Antibody design against an Oscillibacter S-layer homology domain

The target is an S-layer homology domain-containing protein from an uncultured Oscillibacter species, and the sequence used may be one domain of it. Its site combines helices and loops, with hydrophobic, polar and charged side chains.

Target sequence: MNTGCTRAMTVEYLWKAAESPAPAGKASFTDAPADADYARAVAWAVEQKITSGTGDGKFSPAATCTHGKSLPSCVVL

Starting antibody Fv: VH: EVQLVESGGGLVQPGGSLRLSCAASGLTISDFEMRWVRQAPGKGLEWVSLISDSSKISYADSVKGRFIISRHNSKNILYLQMNSLRAEDTAVYFCARAHYLDDPGVWGQGTAVTVSA VL: DIQLTQSPSFLSASVGDRVTITCRASQGNSILLAWYQQKPGRAPKLLIYATALLQSGVPSRFSGSGSGTVFTLTISSLQPEDFATYYCQQQSPNGLTFGQGTKLEIK

Predicted complex (target, then binder):
Amino acid sequence: MNTGCTRAMTVEYLWKAAESPAPAGKASFTDAPADADYARAVAWAVEQKITSGTGDGKFSPAATCTHGKSLPSCVVL
Amino acid sequence: EVQLVESGGGLVQPGGSLRLSCAASGLTISDFEMRWVRQAPGKGLEWVSLISDSSKISYADSVKGRFIISRHNSKNILYLQMNSLRAEDTAVYFCARAHYLDDPGVWGQGTAVTVSA
Amino acid sequence: DIQLTQSPSFLSASVGDRVTITCRASQGNSILLAWYQQKPGRAPKLLIYATALLQSGVPSRFSGSGSGTVFTLTISSLQPEDFATYYCQQQSPNGLTFGQGTKLEIK
């Protein structure tokens, strides 16, 4: 069983902790669909300079986030 | 290996000018928010300026109108042009790439600027 | 602009002590509060991101918490290598603010 949060889960947690602000625009990562549940959180995170992606135009939504271990929503920690 | 190396510090008289450079290796500075942060002797950290990955520029009130941040993307160098220097500008000036999620950022070693008659 | 005020400005403690440093923001409800450690002659090092997210490679004795305008950094069992100055930092789209710093001296 995976014990960590993904990058998408981590960004969504931060977005919700900030009271889910509406992003001004859209993020343009090739691996993060505009209709994904996390898409607005990712757009907000880019605007807030929380992330610039993982390189090559990617966000890597499914990759394990090293900070994710400290999040209360990650059941396996 | 990712590095930021500042240069261009020195002794300058009040009212003078100085240009700091920050040479980056192992990262492309146009992809990130880049920052200048200074620290006066024995004092705390003070943010000076930033240029975002979309080239938006911000300055601290204490330097606005006197300092100009810029970058040369093909040379991968960040600059800080400092004009109308004052004694209170005396500090070590750090170049930094912003921290991000899963990324502690990068800091240079700093370059010392002394403004004294 | 947001101002950050740290307390205390100086702290002297023994190895093994629990140490708490407070950062108060003048306004806002921003979770993007970071903590940095700086040793003499060195550049700052990120310890804590977004209030409570511990940076990889930072010892687990460091923790962060807070909400609203009050944030804390805690060292649960002080070690000799923790002698340093600690800064809180808040970011916004338009700039950054650092706290004035807390110098931690170890007896």

None of these antibodies has been made or assayed, so all structures and outcomes are computed. Heavy-chain residues carry the prefix H:, light-chain residues L:, and target residues none. Numbering is sequential along each chain. Each variant is built on, and compared with, the best design so far.

At the start, H:Leu101 and H:Asp102 in CDR-H3 reach Ile50 and Arg7 respectively, H:Glu33 forms a salt bridge with Lys49, and the light chain touches Leu14, Gln48 and His67.

With isoleucine in place of H:Phe32, tryptophan in place of L:Leu53 and arginine in place of L:Ser56, predicted affinity is lower. The model cannot place this variant reliably. Only the CDR-L2 leucine had substantial contacts, with His67 and Leu71, so the bulky indole may fit poorly there.

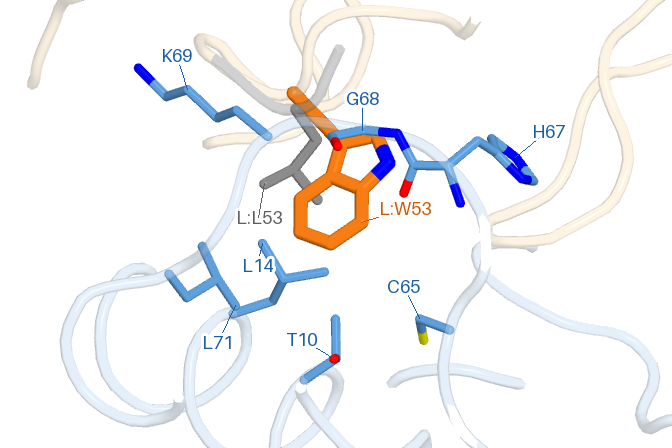
Tryptophan (orange) in place of L:Leu53 (gray), with target residues in blue, including Leu14, His67 and Leu71. In every panel, a dashed line is a polar contact in that particular model; some don't hold up in repeat predictions, and the text doesn't count them.

Glutamate in place of H:Asp102, with glycine in place of L:Ser92, leaves predicted affinity about level. The longer acid keeps the Arg7 salt bridge but trades hydrogen bonds with Thr66 and His67 for bonds to Thr51 and the backbone of Ser52 and Gly53. Position L:92 stays off the target, and neither replacement is kept.

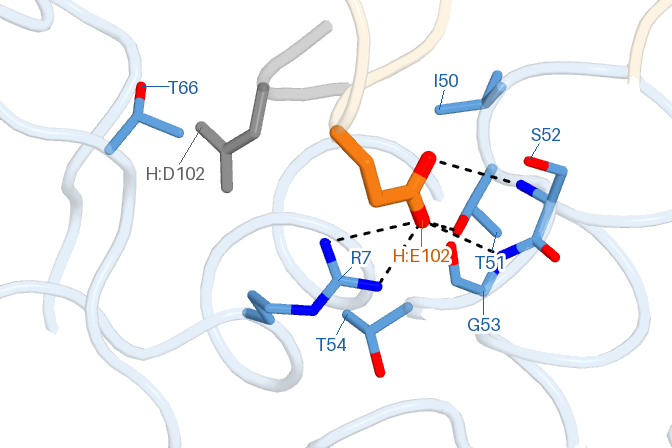
Glutamate in place of H:Asp102, with Arg7, Thr51, Ser52 and Gly53.

A variant with tyrosine in place of H:Asp102 and histidine in place of L:Leu32 is predicted to bind far worse. No dependable complex emerges. Plausible causes are the loss of the charge facing Arg7 and a polar ring where the CDR-L1 leucine met Ile50.

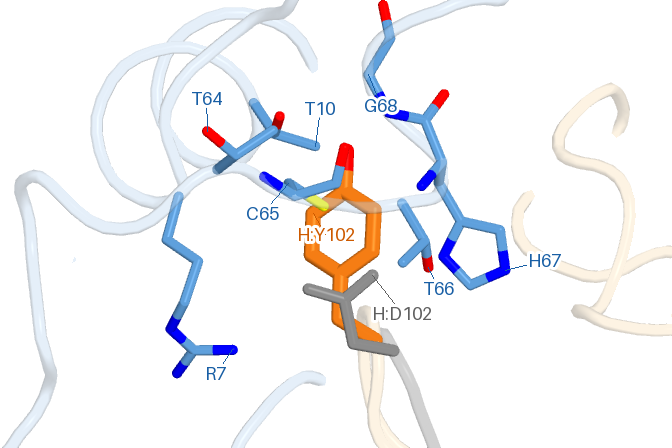
Tyrosine in place of H:Asp102, overlaid on the earlier design's pose, with Arg7, Thr66 and His67.

Arginine in place of H:Leu50, threonine in place of H:Ser52 and asparagine in place of H:Tyr100 perform about the same in silico. Neither new CDR-H2 residue engages the target. The asparagine retains the tyrosine's contact with Ile50, while its neighbours take over Thr51, perhaps compensating for the ring. The starting design stays.

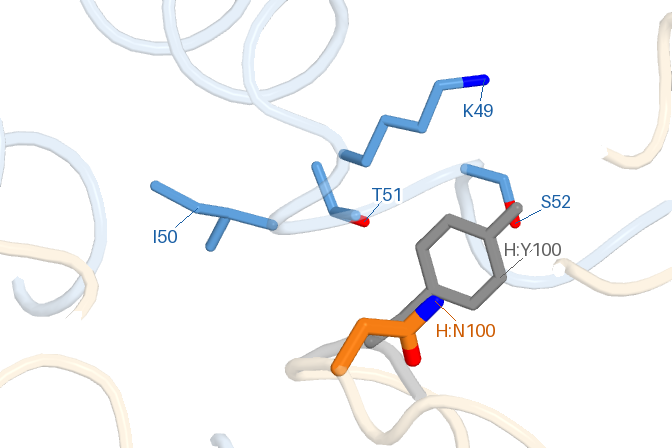
Asparagine in place of H:Tyr100, with Lys49, Ile50 and Thr51.

Glutamate in place of H:Asp102, leucine in place of L:Ala52 and asparagine in place of L:Gln91 are predicted to stabilize the complex. The glutamate again links Arg7 with the Thr51 loop. In CDR-L2, alanine only grazed Ser70, whereas leucine reaches Tyr13 and Leu71. Position L:91 loses its hydrogen bond to the Gln48 backbone. Since the glutamate appeared earlier without a gain, the new hydrophobic contact is a likely contributor. This becomes the best design so far.

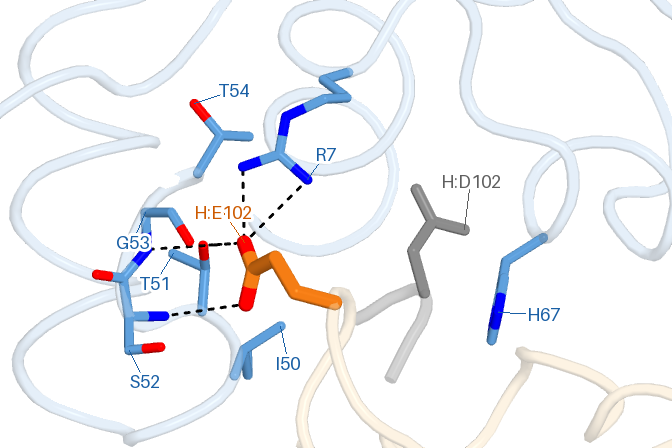
Glutamate in place of H:Asp102, with Arg7, Thr51, Gly53 and His67.

With aspartate in place of H:Leu101, asparagine in place of L:Ile31 and histidine in place of L:Tyr49, the antibody is much less likely to bind, by the model. Its placement becomes uncertain. The leucine had rested on Thr10 and Cys65, the isoleucine on Ala17, Ala18 and Trp44, and the framework tyrosine on His67. Burying a charge at H:101 could be especially costly.

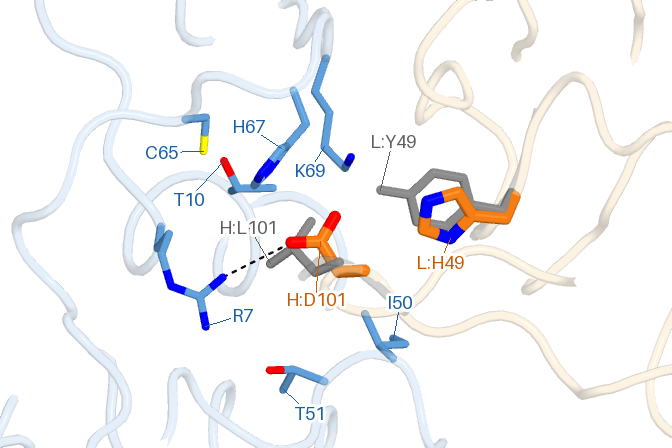
Aspartate in place of H:Leu101 and histidine in place of L:Tyr49, with Thr10, Ile50, Cys65 and His67.

Valine in place of L:Leu32, with glycine in place of L:Ser92, outperforms in silico. The shorter side chain moves from Gln48 and Ile50 to Trp44, while H:Leu101 and L:Ala50 pick up Ile50. The glycine still touches nothing, so repacking around the valine seems the likelier cause. Both are carried forward.

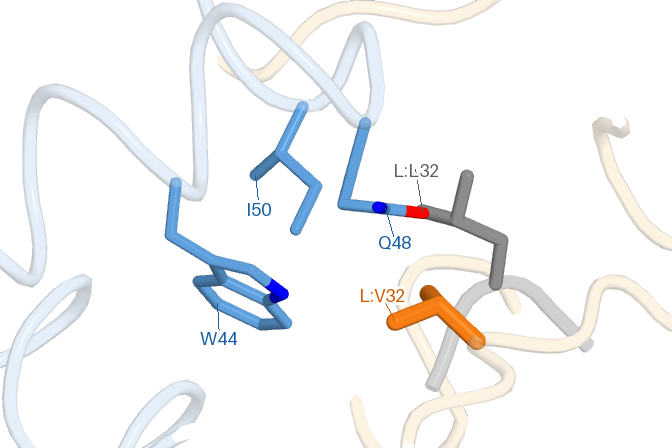
Valine in place of L:Leu32, with Trp44, Gln48 and Ile50.

Alanine in place of L:Tyr49 and leucine in place of L:Ala50 are predicted to destabilize the complex. Removing the ring ends both its packing and its hydrogen bond with His67. The leucine reaches only Leu14 and Ile50, as alanine already did, and L:Leu52 loses Leu14, which may reflect crowding.

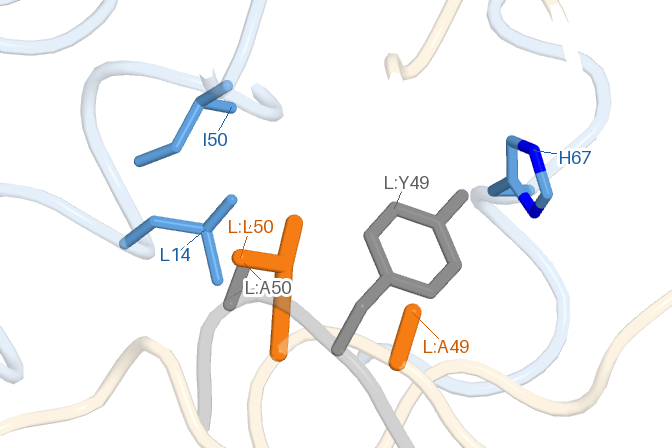
Leucine in place of L:Ala50 and alanine in place of L:Tyr49, with Leu14, Ile50 and His67.

Predicted affinity is lower with glutamine in place of H:Tyr100, tryptophan in place of H:Leu101 and tyrosine in place of H:Glu102. The antibody shifts on the target. Glutamine forms backbone hydrogen bonds with Thr51 and Ser52, and tryptophan spreads across Arg7, Thr10 and Val11. However, the Arg7 salt bridge and the backbone bond from H:101 to Ile50 disappear, and the added surface apparently cannot make up for them.

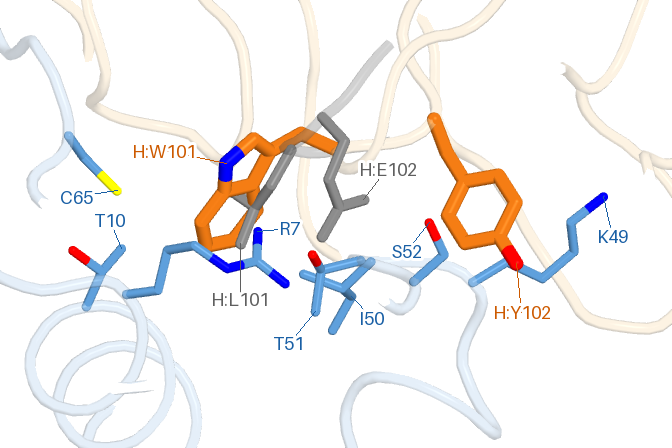
Tryptophan in place of H:Leu101 and tyrosine in place of H:Glu102, with Arg7, Thr10, Ile50 and Thr51.

Isoleucine in place of H:Leu101, phenylalanine in place of L:Leu53 and isoleucine in place of L:Leu54 underperform in silico. H:Ile101 keeps the backbone bond to Ile50, but its side chain leaves Ile50 and His67 for Thr51. The phenylalanine adds Thr10 and Gly68, while L:54 loses its backbone bond to Ser70. Shape may matter here, since all three residues remain hydrophobic.

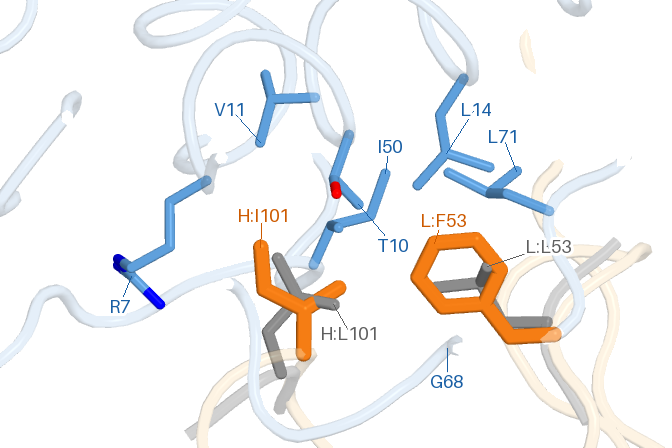
Isoleucine in place of H:Leu101 and phenylalanine in place of L:Leu53, with Thr10, Leu14, Ile50 and Leu71.

Serine in place of H:Glu33, with glutamine in place of L:Leu52, is predicted to bind far worse. In CDR-H1, serine still touches Lys49 but cannot form the salt bridge. The polar glutamine keeps Leu71 and gives up Tyr13 and Leu14. Either loss could account for the drop.

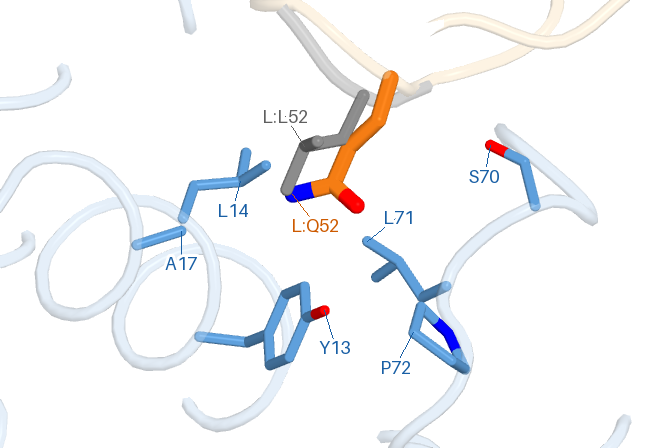
Glutamine in place of L:Leu52, with Tyr13, Leu14 and Leu71.

Glycine in place of H:Ser55, methionine in place of L:Leu53 and tyrosine in place of L:Gly92 make little difference to predicted affinity. Flexible methionine covers Leu14 and Leu71 as leucine did, and the other two positions stay clear of the target. None is kept.

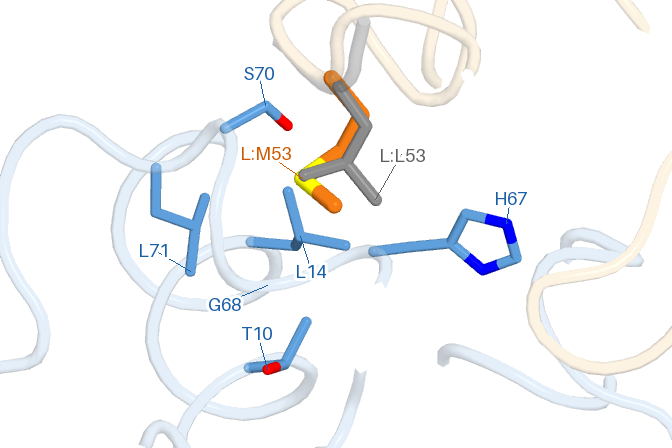
Methionine in place of L:Leu53, with Leu14, His67 and Leu71.

With leucine in place of H:Ala98 and serine in place of L:Ile31, predicted affinity is higher. Neither old residue had a lasting contact in the best design so far. The CDR-H3 leucine now lies against Lys49, whose long carbon chain suits a nonpolar partner, and the CDR-L1 serine hydrogen-bonds to Gln48. L:Ser30 also gains a backbone bond to Trp44. Both replacements are carried forward.

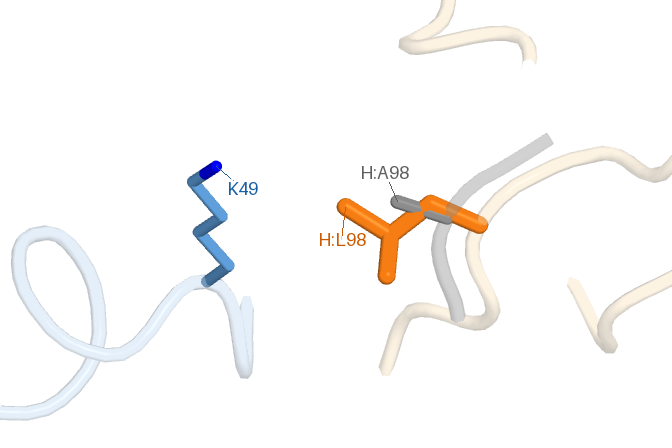
Leucine in place of H:Ala98, with Lys49.

Threonine in place of L:Ser30 and glycine in place of L:Ser31 are predicted to bind about equally well. Threonine preserves the contacts with Pro21 and Trp44 and takes over hydrogen bonding to Gln48, which may offset what glycine loses. The serines stay.

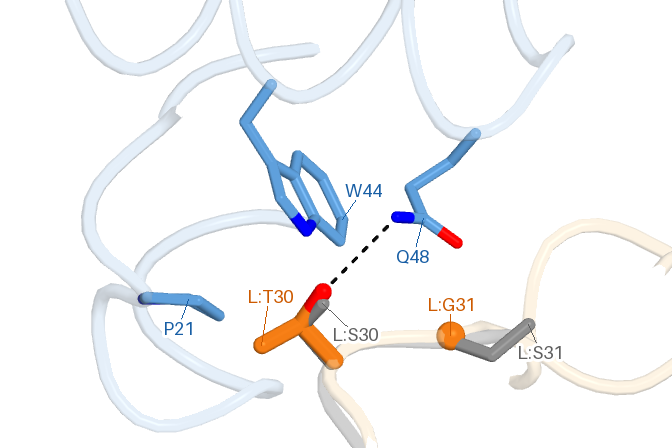
Threonine in place of L:Ser30 and glycine in place of L:Ser31, with Pro21, Trp44 and Gln48.

Aspartate in place of L:Ser31 and phenylalanine in place of both L:Leu52 and L:Leu53 are predicted to destabilize the complex severely. The rings add Ala17 and Thr10 to what the leucines covered. Aspartate leaves Gln48 for the Ala18 backbone, L:Ser30 loses Pro21 and Trp44, and L:Ala50 loses Ile50. The added bulk or charge may unseat the light chain.

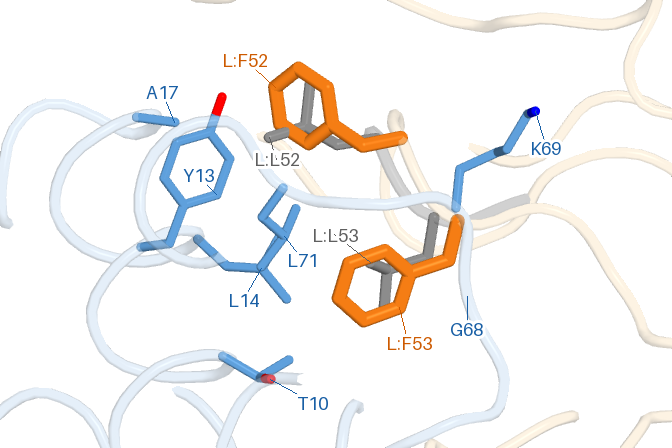
Phenylalanine in place of L:Leu52 and L:Leu53, with Thr10, Tyr13, Leu14 and Leu71.

Predicted affinity hardly moves with valine in place of L:Leu33, methionine in place of L:Leu53 and glutamate in place of L:Asn91. Methionine again covers Leu14 and Leu71, and L:33 stays off the target. The CDR-L3 glutamate turns a glancing contact with Lys49 into a salt bridge, perhaps a redundant one given H:Glu33. The variant is set aside.

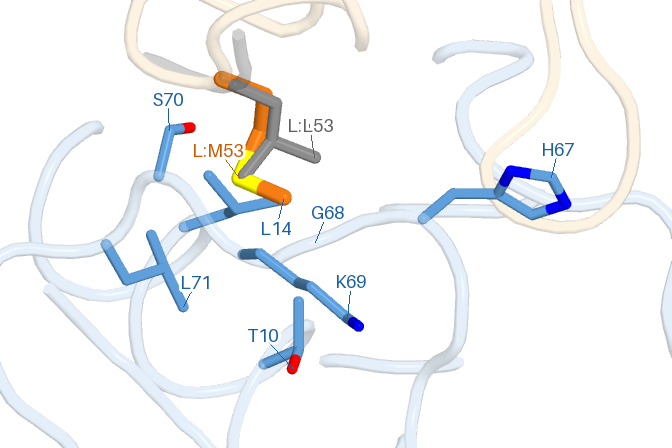
Methionine in place of L:Leu53, with Leu14, Gly68 and Leu71.

Phenylalanine in place of L:Tyr49, with alanine in place of L:Leu96, makes the antibody more likely to bind, by the model. Without its hydroxyl, the ring leaves His67 for Ile50, a fitting nonpolar partner, and H:Glu102 gains Thr54. Position L:96 has no steady contact before or after, though an indirect effect is possible. This becomes the best design so far.

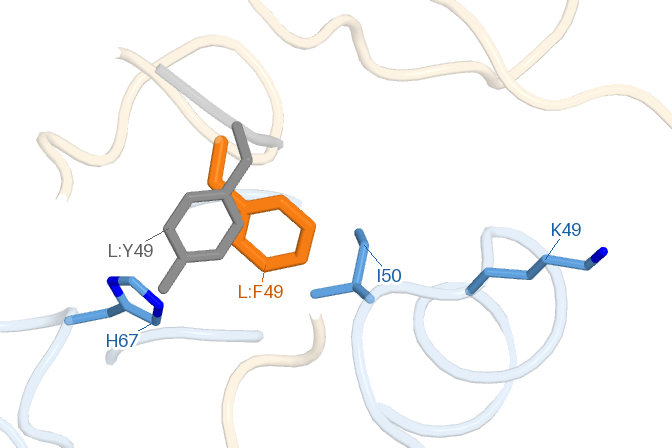
Phenylalanine in place of L:Tyr49, with Ile50 and His67.

A variant with isoleucine in place of H:Leu50 and tyrosine in place of H:Glu102 is predicted to bind worse. H:50 loses only a faint touch on Lys49. The tyrosine rests against Arg7 and hydrogen-bonds to Thr10, but forfeits the salt bridge and the bonds to Thr51, Ser52 and Gly53, probably the greater cost.

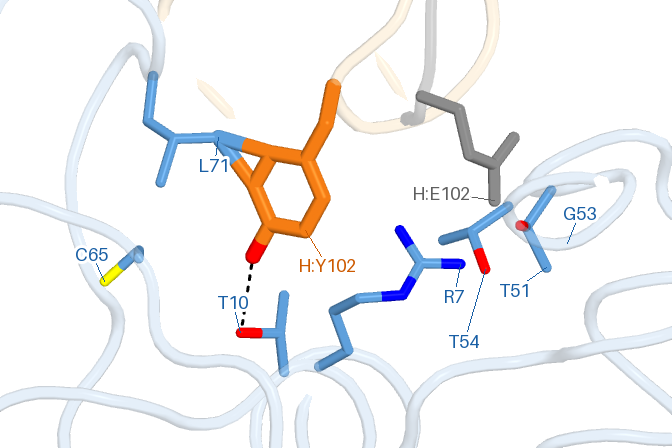
Tyrosine in place of H:Glu102, with Arg7, Thr10, Thr51 and Gly53.

The best design overall carries H:Leu98, H:Glu102, L:Ser31, L:Val32, L:Phe49, L:Leu52, L:Asn91, L:Gly92 and L:Ala96. It is predicted to bind far better than the start, with a confidently modelled interface.

Final design: VH: EVQLVESGGGLVQPGGSLRLSCAASGLTISDFEMRWVRQAPGKGLEWVSLISDSSKISYADSVKGRFIISRHNSKNILYLQMNSLRAEDTAVYFCARLHYLEDPGVWGQGTAVTVSA VL: DIQLTQSPSFLSASVGDRVTITCRASQGNSSVLAWYQQKPGRAPKLLIFATLLLQSGVPSRFSGSGSGTVFTLTISSLQPEDFATYYCQQNGPNGATFGQGTKLEIK

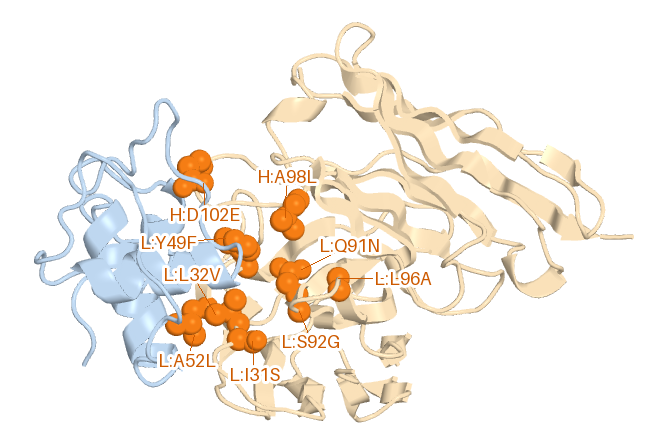
The final complex, with the target pale blue, the antibody pale orange and side chains that differ from the start as orange spheres.

Although no replacement was tried alone, the predictions favor acids facing the target's basic residues: glutamate or aspartate at H:102 for Arg7, and glutamate at H:33 for Lys49, with leucine at H:98 alongside. Around Ile50 they favor nonpolar residues, namely leucine at H:101, which also pairs with its backbone, valine at L:32, alanine at L:50 and phenylalanine at L:49. The patch of Tyr13, Leu14 and Leu71 suits leucine at L:52 and leucine or methionine at L:53. Near Trp44 and Gln48, small uncharged residues at L:30 and L:31 fit well.

The changes to avoid, each seen only in variants predicted to bind worse, are tyrosine at H:102, losing the acid at H:33, replacing H:Leu101, aromatic rings at L:52 or L:53, glutamine at L:52, aspartate or asparagine at L:31, and alanine or histidine at L:49.